Biochemist: The target is a multi-sensor hybrid histidine kinase from Cyclobacteriaceae, possibly just one domain of it: MDQGQKKLYNLVNLEEISGGSQEFINEMIKLFISQAEITIDGFNQAINKKDFATIRDLAHQIKPSIDNIKITTLMPIIREVERLAETEGTSENLALNIDTVNSELEIVIQQLQMELN

The starting binder is a nanobody, numbered sequentially along its chain: EVQLVESGGGLVQPGGSLRLSCVGSGRDIGNSVLGWYRQAPGQEPEFLARISTSGYTEYADSVKGRFTISRDLAKSTVYLQMDYLKPEDTAVYYCNAISASSFEQAWGQGTQVTVSS

In silico complex, binder last:
Amino acid sequence: MDQGQKKLYNLVNLEEISGGSQEFINEMIKLFISQAEITIDGFNQAINKKDFATIRDLAHQIKPSIDNIKITTLMPIIREVERLAETEGTSENLALNIDTVNSELEIVIQQLQMELN
Amino acid sequence: EVQLVESGGGLVQPGGSLRLSCVGSGRDIGNSVLGWYRQAPGQEPEFLARISTSGYTEYADSVKGRFTISRDLAKSTVYLQMDYLKPEDTAVYYCNAISASSFEQAWGQGTQVTVSS
């Protein structure tokens, strides 16, 4: 049965190092979901407070995870969030890019939660 | 930043034993998923053993009963005890750490194990 939208990630890197362990893959998925939820909440709080240093740090910190599970559409957007937070924090583009990141992360979280059954 | 350094490789006769060590610096390895892999020339890396942040161990079928992973958190060190070595165990052995909080992955430079026939 078709599960709807095409997956925004792939687990090839995790599968290559898993040694066939679904338990390992599930653990890494749960850790990513937790990090993504913290990042979404952190972006929403920090943009409201104009805390651009926190925005930059959150964007920087999640990049290795986005790369690890190959959310390729998100990587350029998260890099732009990081750049704008460093140099153009008051730009309306920062808030727009954060909205895009949060929307894509929420879709990824939902898709990854379906993997955990 | 985590740096991993393997040691303990060398030349051993078939049926012999070696103990590999991997010392982590820069960060506490206690919050990392730690593993051992090996790679022979022209082949993809092969997973051998993993120890989770909670201490659960997993092994590839090819090494079950012969290899044992352990860690000493006070020394920031993960070990691979290798018994009953065979010529097909000849490879470069790498340790790996994946941070549970940042998903950052680190690999050591590798240590050569040669089992002479």
């Amino acid at each position: 049965m078709d599960q709807g939208q095409k997956k925004l990630y792939n687990l090839v890197n995790l599968e290559e190092i898993s040694g066939g362990s679904q338990e390992f893959i599930n653990e890494m998925i749960k850790l990513f979901i937790s990090q993504a939820e913290i990042t979404i909440d952190g972006f929403n709080q920090a943009i409201n407070k104009k805390d651009f240093a926190t925005i930059r740090d959150l964007a920087h910190q999640i990049k290795p995870s986005i790369d690890n599970i190959k959310i390729t559409t998100l990587m350029p957007i998260i890099r732009e969030v990081e750049r704008l937070a460093e140099t153009e924090g008051t730009s309306e583009n920062l808030a727009l890019n954060i909205d895009t990141v949060n929307s894509e992360l929420e879709i990824v979280i939902q898709q990854l939660q379906m993997e955990l059954n | 930043e985590v740096q991993l350094v393997e040691s303990g490789g060398g030349l051993v006769q078939p049926g012999g034993s070696l103990r590999l060590s991997c010392v982590g610096s820069g960060r506490d390895i206690g919050n990392s998923v730690l593993g051992w892999y090996r790679q022979a020339p022209g082949q993809e890396p092969e997973f051998l053993a993993r120890i989770s942040t909670s201490g659960y161990t997993e092994y590839a079928d090819s090494v079950k009963g012969r290899f044992t992973i352990s860690r000493d958190l006070a020394k920031s060190t993960v070990y691979l005890q290798m018994d009953y070595l065979k010529p097909e165990d000849t490879a470069v052995y790498y340790c790996n750490a994946i941070s549970a909080s940042s998903f950052e992955q680190a690999w050591g430079q590798g240590t050569q194990v040669t089992v002479s026939s």

Structural biologist: Every structure and outcome here is a computational prediction, with no binding measurements behind it.

Biochemist: Assume p.Ser102Asn were introduced in the binder's CDR3. The starting design has no reliable pose, so the serine has no known partners. Is binding predicted to drop?

Structural biologist: Yes, it's predicted to drop. Asparagine offers an amide for hydrogen bonding, but this mutant's placement is uncertain too. The starting design remains the running best.

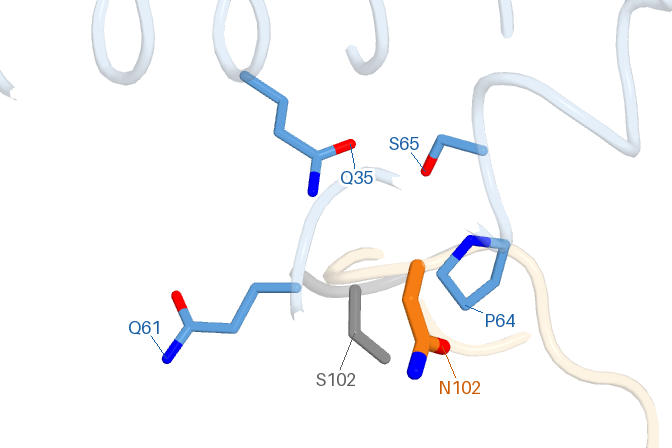
p.Ser102Asn with target Gln35, Gln61, Pro64 and Ser65; close-ups show the old side chain in gray, the new in orange and target residues in blue. Only one of the repeated predictions is pictured each time, with dashes for its possible hydrogen bonds; only those that persist from model to model count as bonds in the text.

Biochemist: Relative to the running best, would p.Ala100Thr, at another CDR3 position without assigned contacts, be expected to raise or lower binding?

Structural biologist: Lower it, most likely. Threonine adds branching and a hydroxyl, but no dependable pose emerges to explain the loss.

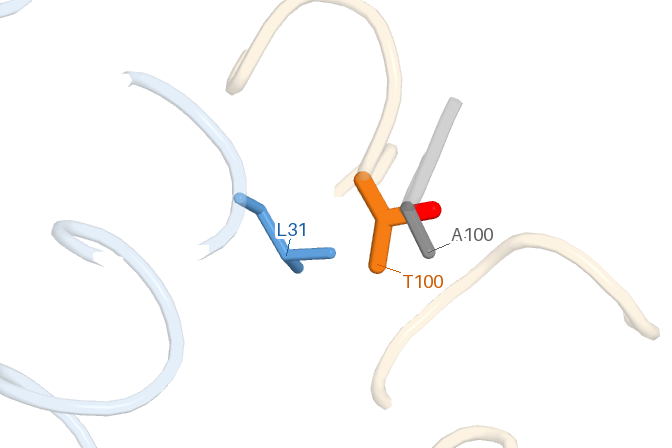
p.Ala100Thr with target Leu31.

Biochemist: Does a mutant combining p.Val33Glu in CDR1 with p.Ser102Asn lose predicted affinity? Neither original residue has known partners.

Structural biologist: Yes, predicted affinity is lost, and the docking stays unresolved. The asparagine also loses alone, so I can't blame the added charge.

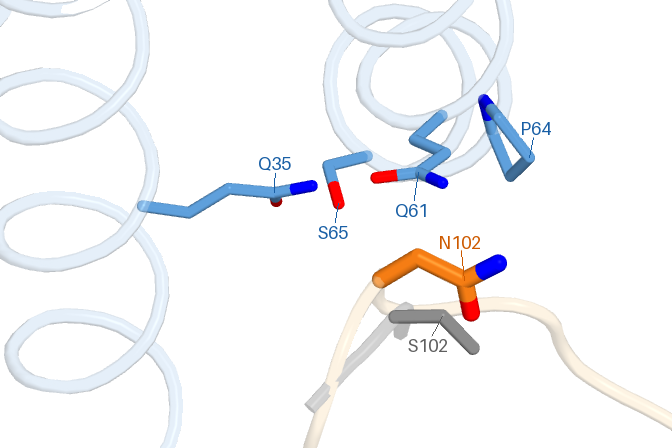
p.Ser102Asn with target Gln35, Gln61, Pro64 and Ser65.

Biochemist: Would p.Glu58His, replacing a CDR2 acid whose contacts are unknown, strengthen the modelled grip?

Structural biologist: No, the modelled grip weakens. The mutation removes a negative charge, but there's no trustworthy interface against which to interpret that.

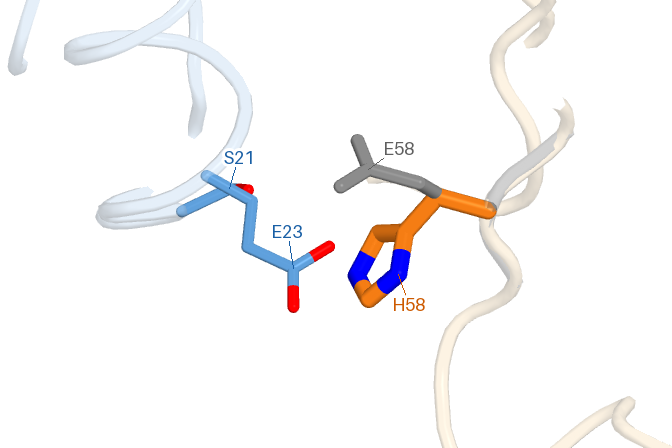
p.Glu58His with target Ser21 and Glu23, the old binder superimposed on the new pose.

Biochemist: Assume p.Gln105Met were introduced in CDR3, where the glutamine has no established partner. Is binding predicted to drop?

Structural biologist: No, it's predicted to stay about level. Methionine rests against the target's Ile17, a sensible hydrophobic pairing, but that brings no clear gain, and the mutation isn't kept.

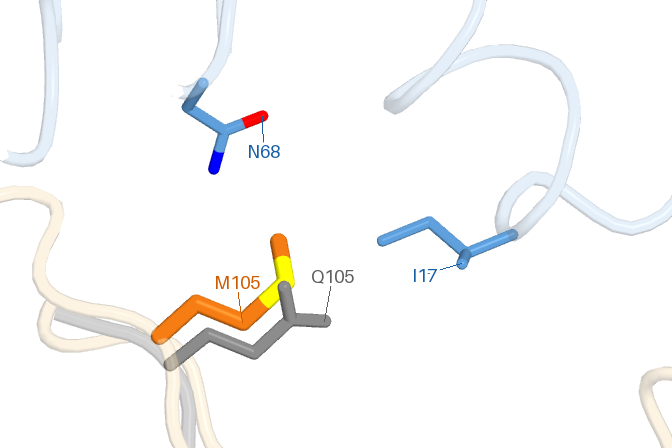
p.Gln105Met with target Ile17 and Asn68.

Biochemist: Would p.Arg50Leu with p.Ser52Arg be expected to raise or lower binding? Both are CDR2 positions without defined contacts.

Structural biologist: Lower it, most likely. The pair effectively moves a positive charge along the loop. The pose remains doubtful, and I can't separate their effects.

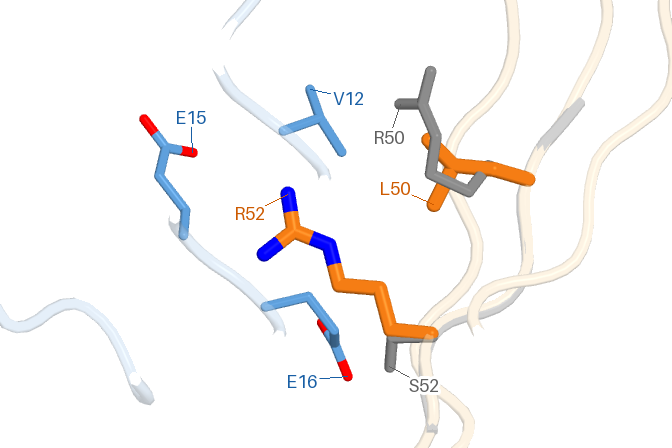
p.Arg50Leu and p.Ser52Arg with target Val12, Glu15 and Glu16, the old binder overlaid on the new pose.

Biochemist: Does the mutant carrying p.Arg50Met and p.Thr53Ile, again at unplaced CDR2 residues, lose predicted affinity?

Structural biologist: Yes, it does. Two polar side chains become hydrophobic, and no convincing pose results. Both mutants lacking Arg50 fare worse, though each carries a second mutation.

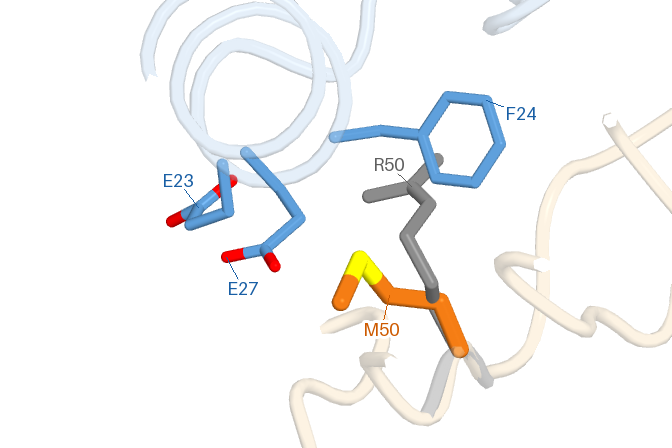
p.Arg50Met with target Glu23, Phe24 and Glu27, the old binder superimposed on the new pose.

Biochemist: Would p.Ala100Leu with p.Ser102Arg strengthen the modelled grip? These small CDR3 residues still have no identifiable partners.

Structural biologist: No, it weakens in the model. Both replacements need more room, but with the placement unsettled, crowding is only a guess.

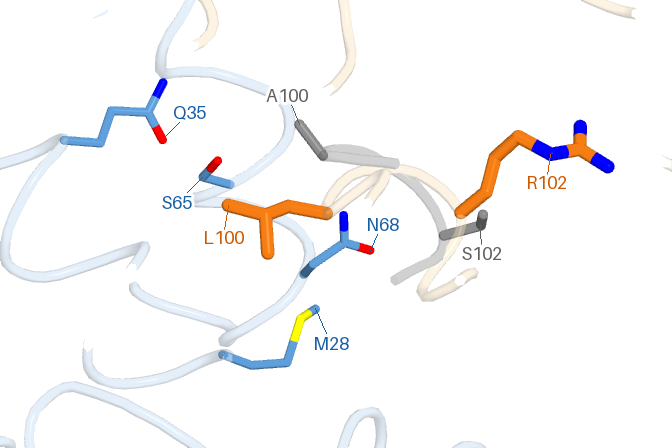
p.Ala100Leu and p.Ser102Arg with target Met28, Gln35, Ser65 and Asn68, the old binder overlaid on the new pose.

Biochemist: Assume p.Ala100Phe were introduced alone at that same unplaced alanine. Is binding predicted to drop?

Structural biologist: Yes, it's predicted to drop, again without a credible pose. Threonine, leucine and phenylalanine all appear in losing mutants, which may mean position 100 suits a small residue.

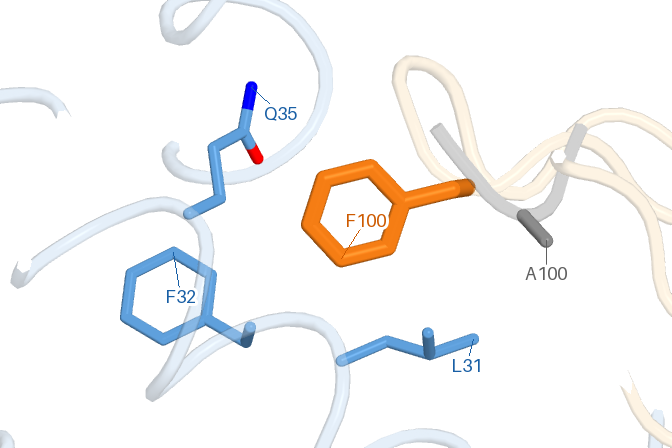
p.Ala100Phe with target Leu31, Phe32 and Gln35.

Biochemist: Relative to the running best, still the starting design, would p.Glu58Ile be expected to raise or lower binding? The glutamate's partners remain unknown.

Structural biologist: Lower it, most likely, and the docking is ambiguous. Neither histidine nor isoleucine helps here, so simply removing this charge seems insufficient.

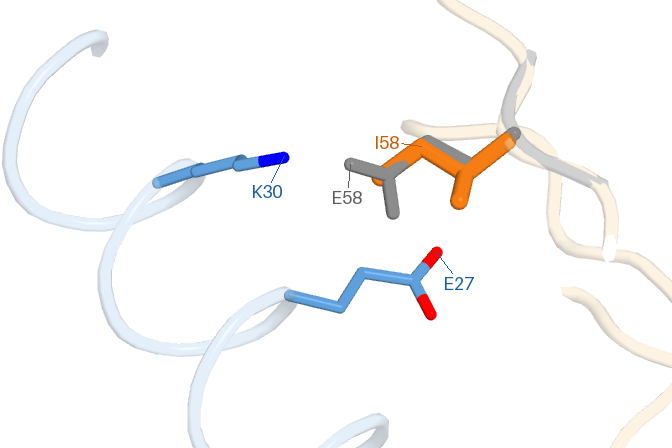
p.Glu58Ile with target Glu27 and Lys30, the old binder superimposed on the new pose.

Biochemist: Does the p.Ser52Gly mutant lose predicted affinity? That CDR2 serine has no assignable contacts either.

Structural biologist: No, it gains predicted affinity and becomes the running best. There's now an interpretable pose, with Gly52 just grazing the target's Glu27. So faint a contact hardly explains the gain; perhaps losing the side chain makes room or lets the loop adjust.

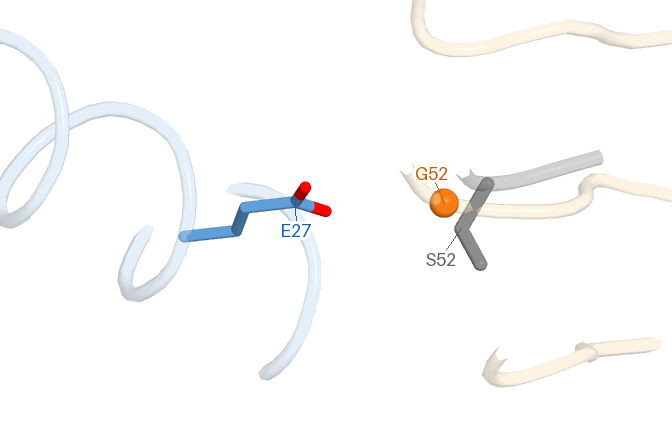
p.Ser52Gly with target Glu27.

Biochemist: Would p.Gly52Asn with p.Glu58Pro strengthen the modelled grip? Gly52 brushes the target's Glu27, and Glu58 hydrogen-bonds to the target's Ser21.

Structural biologist: No, the modelled grip weakens greatly, and the pose becomes unreliable. Asparagine puts bulk back at 52, while proline can't make the glutamate's side-chain hydrogen bond and constrains the backbone. Either could be responsible. We keep the glycine mutant.

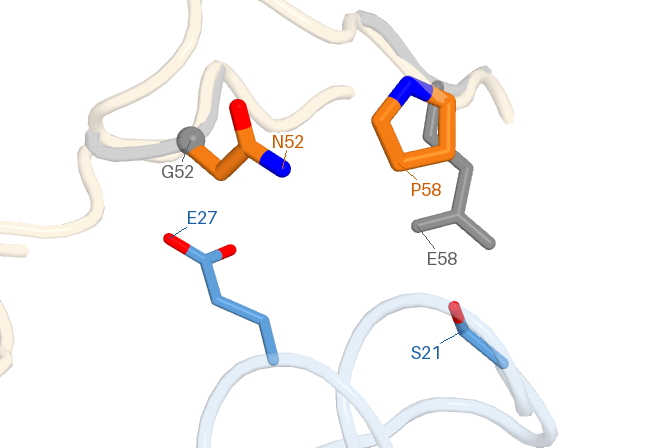
p.Glu58Pro and p.Gly52Asn with target Ser21 and Glu27, the mutant overlaid on the earlier design's pose.

Biochemist: Assume p.Phe103Leu and p.Gln105Met were introduced in CDR3. Phe103 lies against the target's Leu14, Met28, Phe32, Ser65, Asn68 and Ile69, and Gln105 against its Ile17. Is binding predicted to drop?

Structural biologist: No, it's predicted to rise, and both mutations join the running best. Leu103 nestles against the target's Leu31, Phe32 and Ser65, while Met105 keeps the Ile17 contact. Elsewhere, binder Val33, Tyr37 and Phe47 gain contacts with target Met28, Ile17 and Gly19, respectively. Binder Thr53 and Tyr56 let go of target Glu27, and Ser102 of target Pro64.

The smaller leucine may let the nanobody seat differently, and methionine suits a hydrophobic partner. Methionine alone is neutral in the starting design, but that's a different background, so neither mutation gets sole credit.

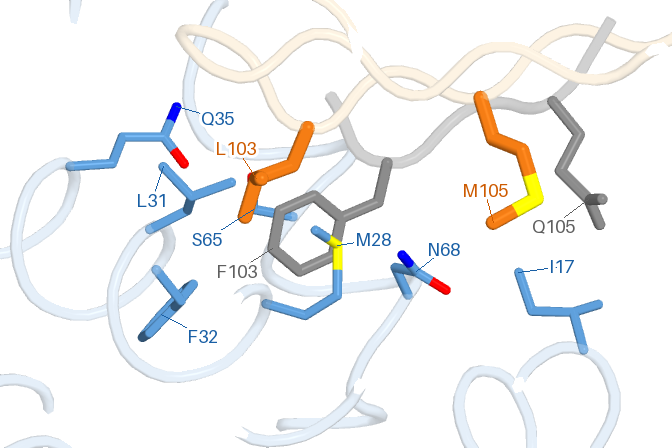
p.Phe103Leu and p.Gln105Met with target Ile17, Met28, Leu31, Phe32, Gln35, Ser65 and Asn68.

Biochemist: Relative to this running best, would p.Ser102Asn be expected to raise or lower binding? The serine now makes a backbone hydrogen bond to the target's Ser65.

Structural biologist: Raise it, most likely, and by a lot, so it's carried forward. Asn102 hydrogen-bonds to Ser65 through its backbone, touches the target's Pro64, and adds a hydrogen bond to the backbone of the target's Gln61. The gain comes despite binder Val33 losing its packing with target Phe24 and Met28, and Tyr56 with target Glu23.

The longer amide probably reaches where serine can't. Since the same mutation hurts the starting design, I infer that it pays only once the loop is suitably positioned.

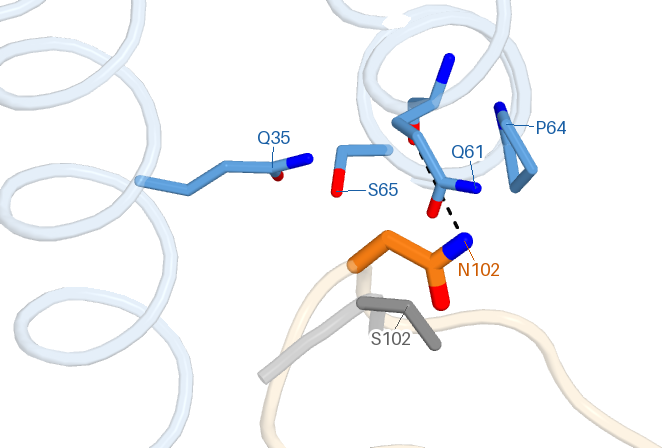
p.Ser102Asn with target Gln35, Gln61, Pro64 and Ser65.

Biochemist: Does a mutant with p.Arg50Tyr and p.Leu103Met lose predicted affinity? Arg50 hydrogen-bonds to the target backbone at Ile17 and Ser18 and leans on Phe24. Leu103 contacts target Leu31, Phe32 and Ser65, with a backbone hydrogen bond to Asn68.

Structural biologist: Yes, predicted affinity falls sharply, so neither is kept. Tyr50 still meets Phe24 and hydrogen-bonds to the target's Glu27, but the bonds to the target backbone vanish. Met103 trades Leu31 for Met28 and keeps its other partners. Binder Phe47 shifts from target Gly19 to Ser18, and Asn102 loses its bond to Gln61.

Arginine's guanidinium is well suited to backbone carbonyls, so losing that anchor is a plausible cause, though the methionine could contribute.

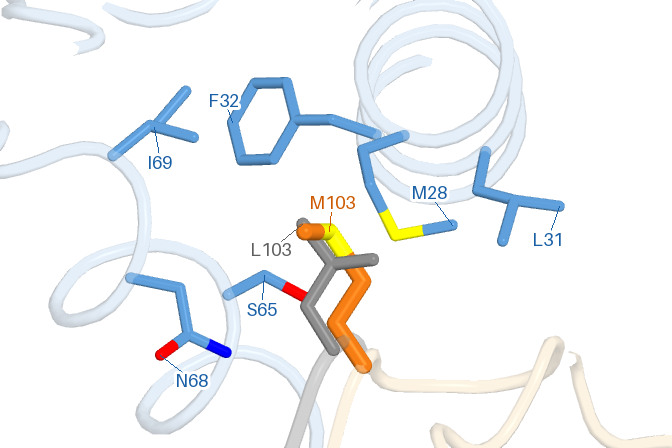
p.Leu103Met with target Met28, Leu31, Phe32, Ser65, Asn68 and Ile69.

Biochemist: Would p.Tyr56Lys strengthen the modelled grip? This CDR2 tyrosine makes no consistent contact in the running best.

Structural biologist: No, modelled binding stays roughly where it is. Lys56 forms a salt bridge with the target's Glu23, binder Glu58 no longer sits close to that like charge, and Leu103 gains packing against target Asn68. It looks attractive, but a salt bridge may barely repay the cost of shedding water and ordering a lysine. Tyr56 stays.

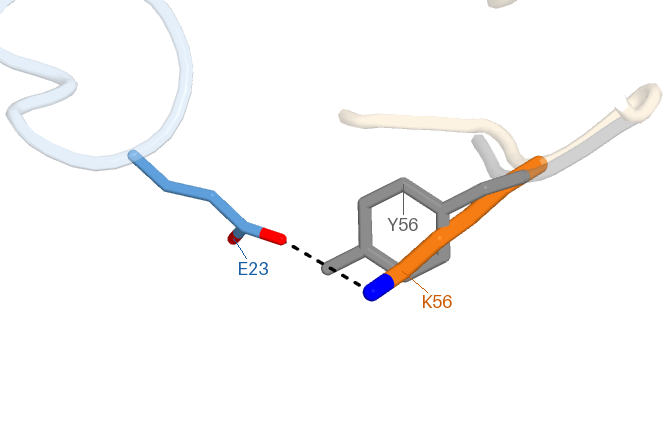
p.Tyr56Lys with target Glu23.

Biochemist: Assume p.Val33Ile and p.Ile98Trp were introduced. Val33 only skims the target's Phe24, Glu27 and Met28, while Ile98, in CDR3, sits against its Ile17, Phe24 and Met28. Is binding predicted to drop?

Structural biologist: Yes, it's predicted to drop steeply, and the pose is no longer dependable. Both mutations add bulk facing the same patch. I suspect tryptophan overfills it, but neither is tested alone.

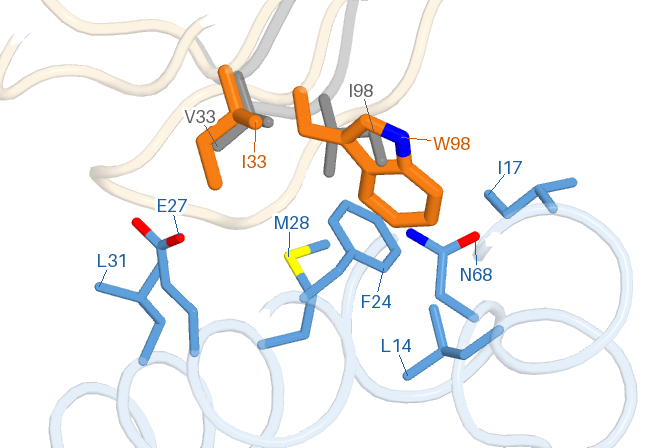
p.Ile98Trp and p.Val33Ile with target Leu14, Ile17, Phe24, Glu27, Met28, Leu31 and Asn68.

Biochemist: Which design is best overall?

Structural biologist: The one carrying p.Ser52Gly, p.Ser102Asn, p.Phe103Leu and p.Gln105Met. It's predicted to bind far better than the start, with a confidently modelled interface: EVQLVESGGGLVQPGGSLRLSCVGSGRDIGNSVLGWYRQAPGQEPEFLARIGTSGYTEYADSVKGRFTISRDLAKSTVYLQMDYLKPEDTAVYYCNAISASNLEMAWGQGTQVTVSS

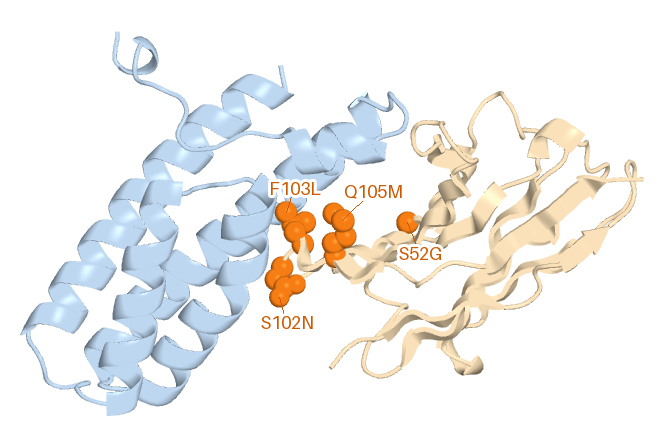
The final complex, with the target in pale blue, the binder in pale orange and side chains that differ from the start as orange spheres.

Biochemist: What does this target want from a binder?

Structural biologist: The predictions favor well-fitted hydrophobic side chains against its helices. Binder Ile98 covers target Ile17, Phe24 and Met28, while Met105 and framework Tyr37 and Trp107 gather around Ile17. Binder Ala100 and Leu103 meet target Leu31, with the leucine also reaching Phe32. Framework Phe47 rests on target Gly19, and binder Glu104 on target Pro64.

They also favor polar groups that reach the target's backbone: Arg50 to Ile17 and Ser18, Tyr37 to Ile17, and Asn102 to Gln61 once CDR3 is seated. Binder Glu58 hydrogen-bonds to target Ser21, and no tested replacement helps, despite the nearby target Glu23.

They favor glycine at binder position 52 and argue against enlarging 100, enlarging 33 and 98 together, or replacing Arg50, although much of that evidence comes from paired mutations or uncertain poses. A salt bridge from position 56 brings no clear predicted gain.